Antibody variants against a PAC domain-containing protein

The surface this antibody Fv covered was mostly beta strand, edged by a few loop residues, on a PAC domain-containing protein from Pseudomonadota. It offered acidic side chains and accessible backbone beside a stretch of aromatic and aliphatic residues. All the structures and binding outcomes here were computed, and none was measured.

Target sequence: MGWANALHVVPDGAPAVLAPMPAAWECDLSDDSLRWTPGVFAIFGLPPDRPVRRDEVVAMYSPESRAELARLRSEAIANCGSFTFEAEIRRPDGEMRWMRVTADVEVRDGRPAYLYGLKQDITHLRRG

Starting Fv: VH: QVQLVQSGAEVKKPGASVKVSCKASGYTFTDYVINWMRQAPGQGLEWMGWIDPEDGETTYADKFQGRVTFTLDTSISTAYMELSRLRSDDTAVYYCARNKKSLFGFSRSREIWGQGTLVTVSS VL: DVVMTQSPLSLPVTLGQPASISCRSSQSLVDGNVISFPHWYLQKPGQSPQLLIYLIFFRYSGVPDRFSGSGSGTDFTLKISRVEAEDVGVYYCMQSSPYSATFGQGTKLEIK

HC and LC mark the binder's heavy and light chains, and residues without a prefix are the target's. Numbering runs sequentially along each chain and follows no antibody scheme. Each design was made from and compared with the reference, meaning the best design up to that point, initially the starting Fv.

The first design made the edit HC S102F in CDR-H3, where the serine hydrogen-bonded to target D104. This variant was predicted to bind less tightly than the reference. It could not be placed reliably on the target, but a phenyl ring has no hydroxyl to offer a carboxylate and needs much more room, so either difference may have mattered.

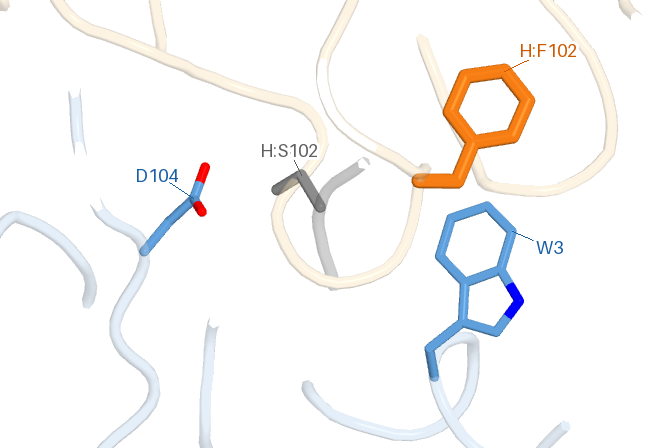
HC S102F overlaid on the reference pose, with the old side chain in gray, the new one in orange, and target W3 and D104 in blue. Dashes in these pictures mark polar contacts in a single prediction; the text counts only contacts that most of the models share.

HC S102R exchanged the same serine, and its bond to D104, for a long, positively charged side chain. Carrying it, the binder was expected to attach less firmly. Arginine can pair with aspartate, but the model was too uncertain to show whether it did. Opposite charge alone was apparently not enough at this position.

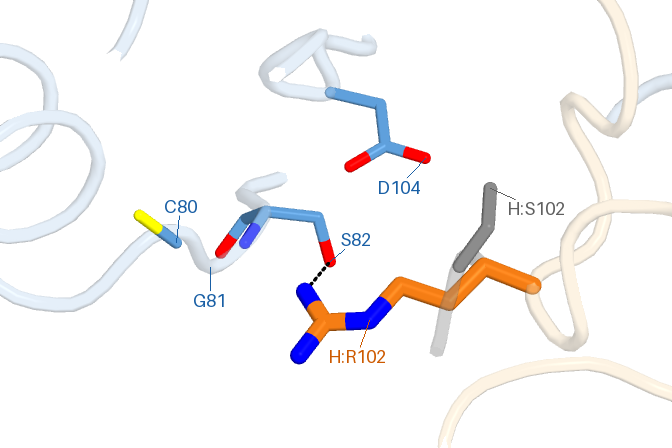
HC S102R with target C80, G81, S82 and D104.

HC Y32G removed a CDR-H1 ring that only grazed target V107. Of variant and reference, the variant was the weaker predicted binder. Its pose was unresolved, and so slight a contact hardly explains the loss. The tyrosine may have supported the neighboring binder loops.

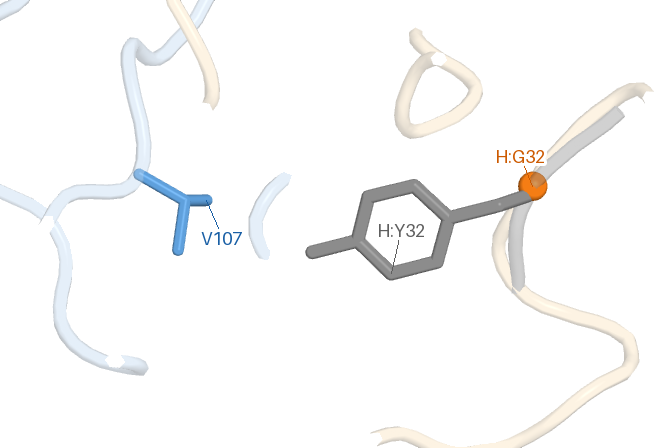
HC Y32G overlaid on the reference pose, with target V107.

HC R108Q changed a CDR-H3 arginine that formed salt bridges with E26 and E106, lay against E106 and Y116, and hydrogen-bonded to Y116 through its backbone. It also sat near a like charge, the target's own R108. The variant's modelled grip was looser than before. No dependable pose emerged, but neutral glutamine cannot form salt bridges, and losing them probably outweighed any relief from repulsion.

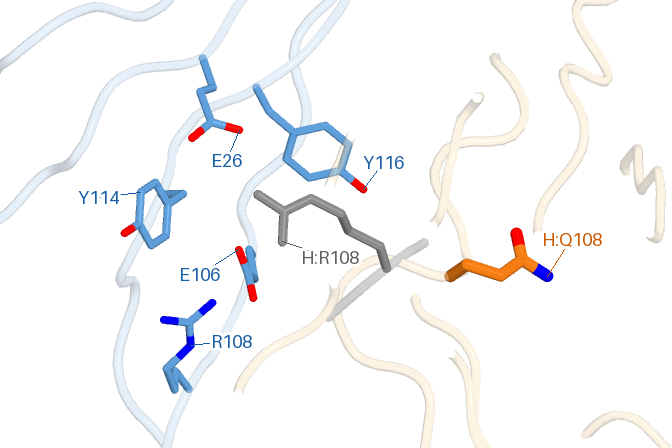
HC R108Q overlaid on the reference pose, with target E26, E106, R108, Y114 and Y116.

HC K101Y/L103W altered a CDR-H3 lysine that just brushed D104 and a leucine that rested on W3, S82, F83, T84 and T102. Following these edits, predicted binding was reduced, and the binder's placement was uncertain. Tryptophan may have been too bulky for the leucine's site, though its effect cannot be separated from that of replacing the lysine.

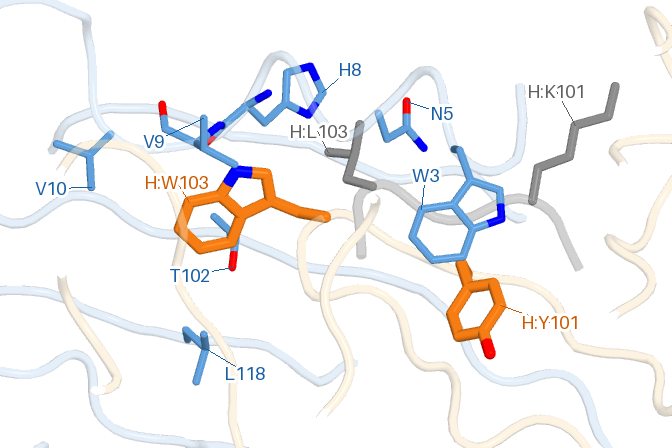
HC K101Y/L103W with target W3, N5, H8, V9, V10, T102 and L118.

LC L55Y put an aromatic ring in CDR-L2, where the leucine leaned on Y116. In the prediction, the variant performed on par with the reference, which was retained. The tyrosine met A24 in a shifted pose. HC R108 gained contact with Y114, LC F57 with P38 and LC F58 with W36, while HC L103 left F83 and T84 and HC S107 lost its hydrogen bond to D104. The gains and losses seem to have cancelled.

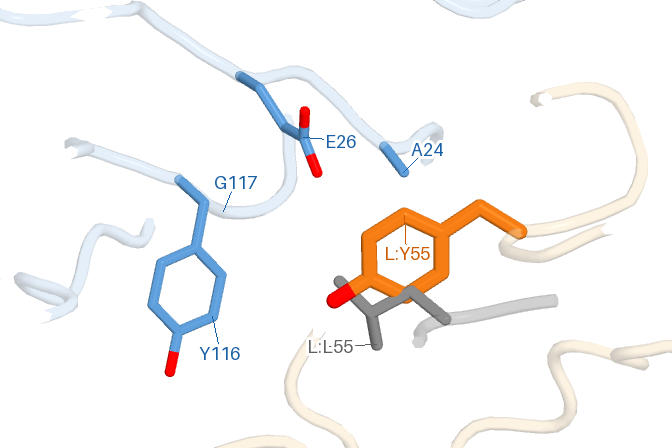
LC L55Y with target A24, E26, Y116 and G117.

LC V30A trimmed a CDR-L1 valine that touched M21 in a target loop. This variant was predicted to bind more tightly and became the reference, so the edit was carried forward. The alanine sat against P22, and its backbone hydrogen-bonded to Q120. As the pose adjusted, the backbone of HC L103 bonded to S82 and HC R108 reached Y114, although HC S109 lost its bond to the V105 backbone. The smaller side chain plausibly let the loop settle more favorably against the target.

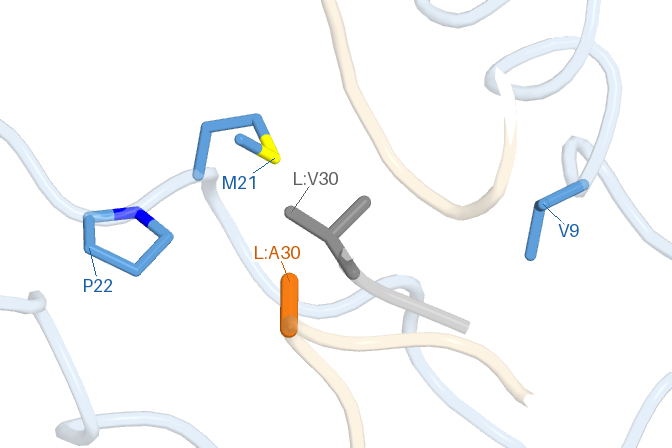
LC V30A with target V9, M21 and P22.

HC S102G removed the serine side chain, which in the new reference lay against D104. With glycine there, the binder was expected to attach far less firmly, and it had no well-defined placement. Crowding cannot explain this result. Losing the contact and making CDR-H3 more flexible are likelier causes.

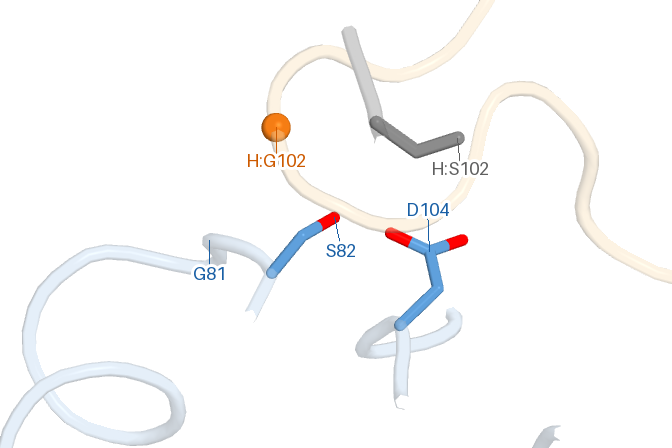
HC S102G overlaid on the reference pose, with target G81, S82 and D104.

HC Y32L/LC F58I replaced two aromatics, the tyrosine at the edge of V107 and a CDR-L2 phenylalanine lying on A24 and W25. This variant was computed to be a weaker binder than the reference. HC L32 made no consistent target contact, and LC I58 moved to E26 and Y116. In the altered pose, LC Y54 hydrogen-bonded to E106 and the LC R59 backbone to target R108, but HC K100 lost its hold on C80 and its bond to the V105 backbone. That may have been the cost, and either edit could have caused it.

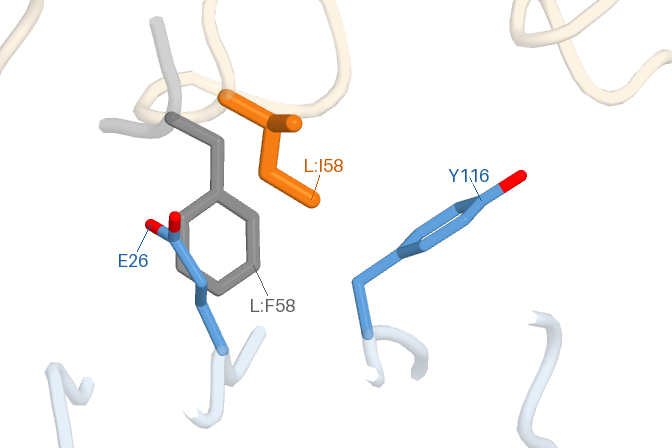
LC F58I with target E26 and Y116, the reference binder overlaid on the new pose.

HC S102M put a flexible, nonpolar side chain in place of the serine beside D104. The predicted grip was far looser than before. Methionine still touched D104, but the binder shifted. Despite new CDR-L2 contacts with A24 and P38, HC K100 no longer rested on C80 and V107, HC L103 lost its backbone bond to S82, and HC R108 approached the like-charged R35. Taken with phenylalanine, arginine and glycine, this suggested that the position needed a small polar side chain.

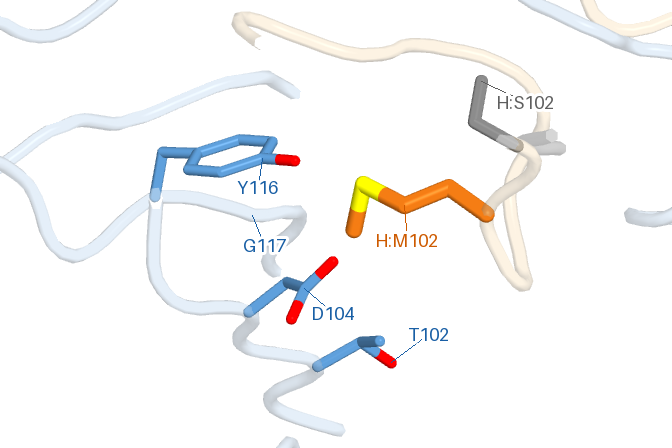
HC S102M with target T102, D104, Y116 and G117, the reference binder overlaid on the new pose.

HC F104Q/LC F37Y made two positions more polar. The CDR-H3 phenylalanine had covered T102, D104, G117 and L118, and the CDR-L1 one had touched L118. After these edits, computed binding was reduced. HC Q104 kept T102 and G117 and hydrogen-bonded to D104, while LC Y37 contacted M21, P22 and L118 and bonded to the P22 backbone. The pose changed, bringing HC N35, HC M37 and HC W47 against W3, but HC L103 lost T84 and its bond to S82, and HC S107 its bond to D104. The new hydrogen bonds apparently did not repay what was disturbed.

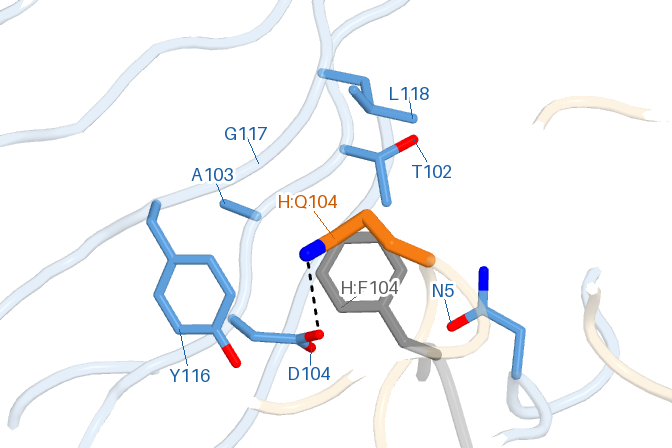
HC F104Q with target N5, T102, A103, D104, Y116, G117 and L118.

LC F58Q swapped the ring over A24 and W25 for an amide. In the prediction, the variant performed far worse than the reference. The glutamine bonded to the W25 backbone and, like the earlier isoleucine, lay against E26 and Y116. CDR-H3 picked up M1 and W3 in the shifted pose, but HC K100 lost both C80 and its salt bridge with D104. A ring at this light-chain position probably helped orient the whole Fv.

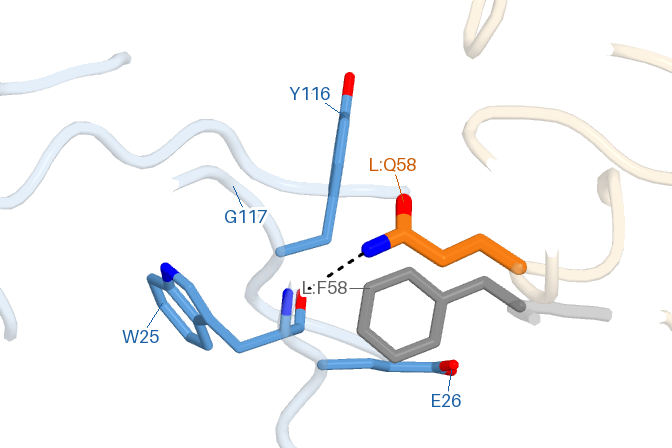
LC F58Q with target W25, E26, Y116 and G117, the reference binder overlaid on the new pose.

HC L103F/LC F37L enlarged the leucine on S82, F83 and T84 and shrank the phenylalanine on L118. This variant was predicted to bind less tightly than the reference. HC F103 lay instead against L7, H8 and T102, and LC L37 only skimmed P22 and L118. Both chains gained contact with W3 as the binder moved, while HC K100 stopped resting on C80 and V107. A poorer fit at either edited site could account for the result.

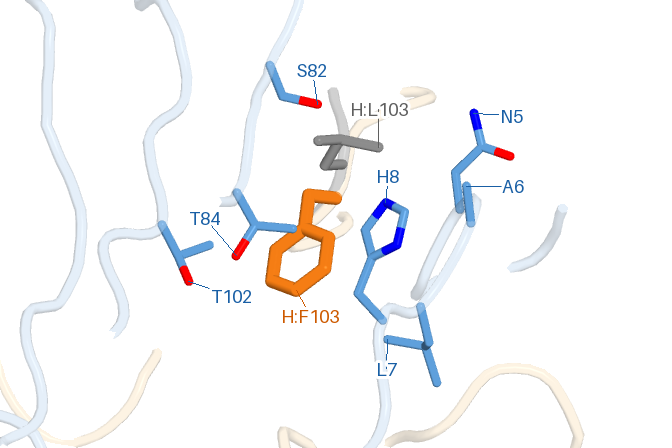
HC L103F with target N5, A6, L7, H8, S82, T84 and T102.

HC F104L/LC F58Y changed the phenylalanine over T102, D104, G117 and L118 together with the one on A24 and W25. Carrying both edits, the binder was expected to attach more firmly, and it became the reference. HC L104 fitted against T102, Y116 and L118, and LC Y58 against A24 and T37. With the accompanying shift, HC K100 bonded to the G81 backbone and LC I35 reached T102 and L118, while LC A30 left P22 and LC L55 left Y116. Keeping one site hydrophobic and the other aromatic while adjusting their shapes may have improved the seating, but neither edit was tested alone.

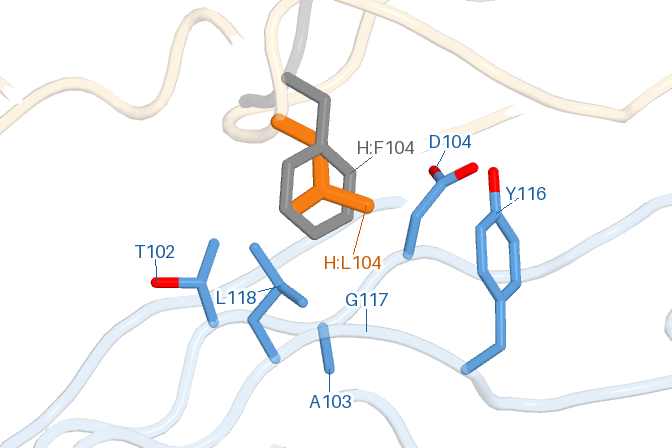
HC F104L with target T102, A103, D104, Y116, G117 and L118.

The best design overall therefore carried HC F104L and LC V30A/F58Y. Its predicted binding was far better than that of the starting Fv, with moderate confidence in the modelled interface.

Final Fv: VH: QVQLVQSGAEVKKPGASVKVSCKASGYTFTDYVINWMRQAPGQGLEWMGWIDPEDGETTYADKFQGRVTFTLDTSISTAYMELSRLRSDDTAVYYCARNKKSLLGFSRSREIWGQGTLVTVSS VL: DVVMTQSPLSLPVTLGQPASISCRSSQSLADGNVISFPHWYLQKPGQSPQLLIYLIFYRYSGVPDRFSGSGSGTDFTLKISRVEAEDVGVYYCMQSSPYSATFGQGTKLEIK

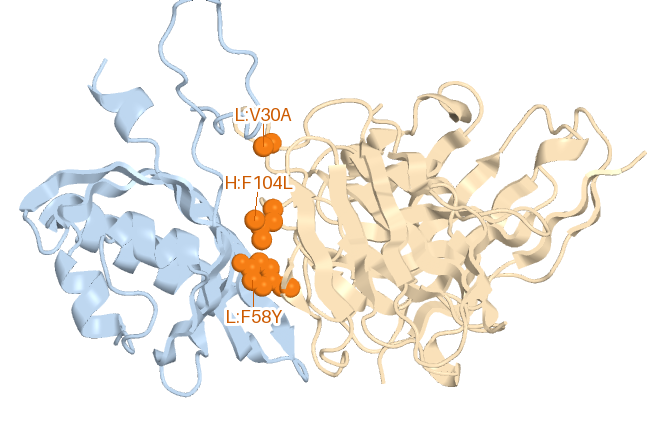
The final complex, with the target in pale blue, the binder in pale orange, and side chains that differ from the start as orange spheres.

For this target, the predictions favored a CDR-H3 that met the acidic residues with well-placed positive charges. HC K100 paired with D104 and bonded to the backbone of C80, G81 and V105, and HC R108 bridged E26 and E106. Small polar residues accompanied them: HC S102 and HC S107 at D104, and HC S109 at the V107 backbone. Leucine suited HC 103 on the strand from S82 to T84, and HC 104 over T102, Y116 and L118. In the light chain, the favored pattern was a small residue at LC 30, hydrophobic LC I35 and LC F37 around L118, LC Y54 on Y116, and an aromatic at LC 58 beside A24.

The predictions argued against glycine or large side chains at HC 102, glycine at HC 32, and glutamine at HC 108 or LC 58. Aromatics at HC 103 and glutamine at HC 104 also looked unfavorable, though they were seen only in paired edits. New contacts elsewhere did not improve predicted binding when HC K100 lost its seat against C80.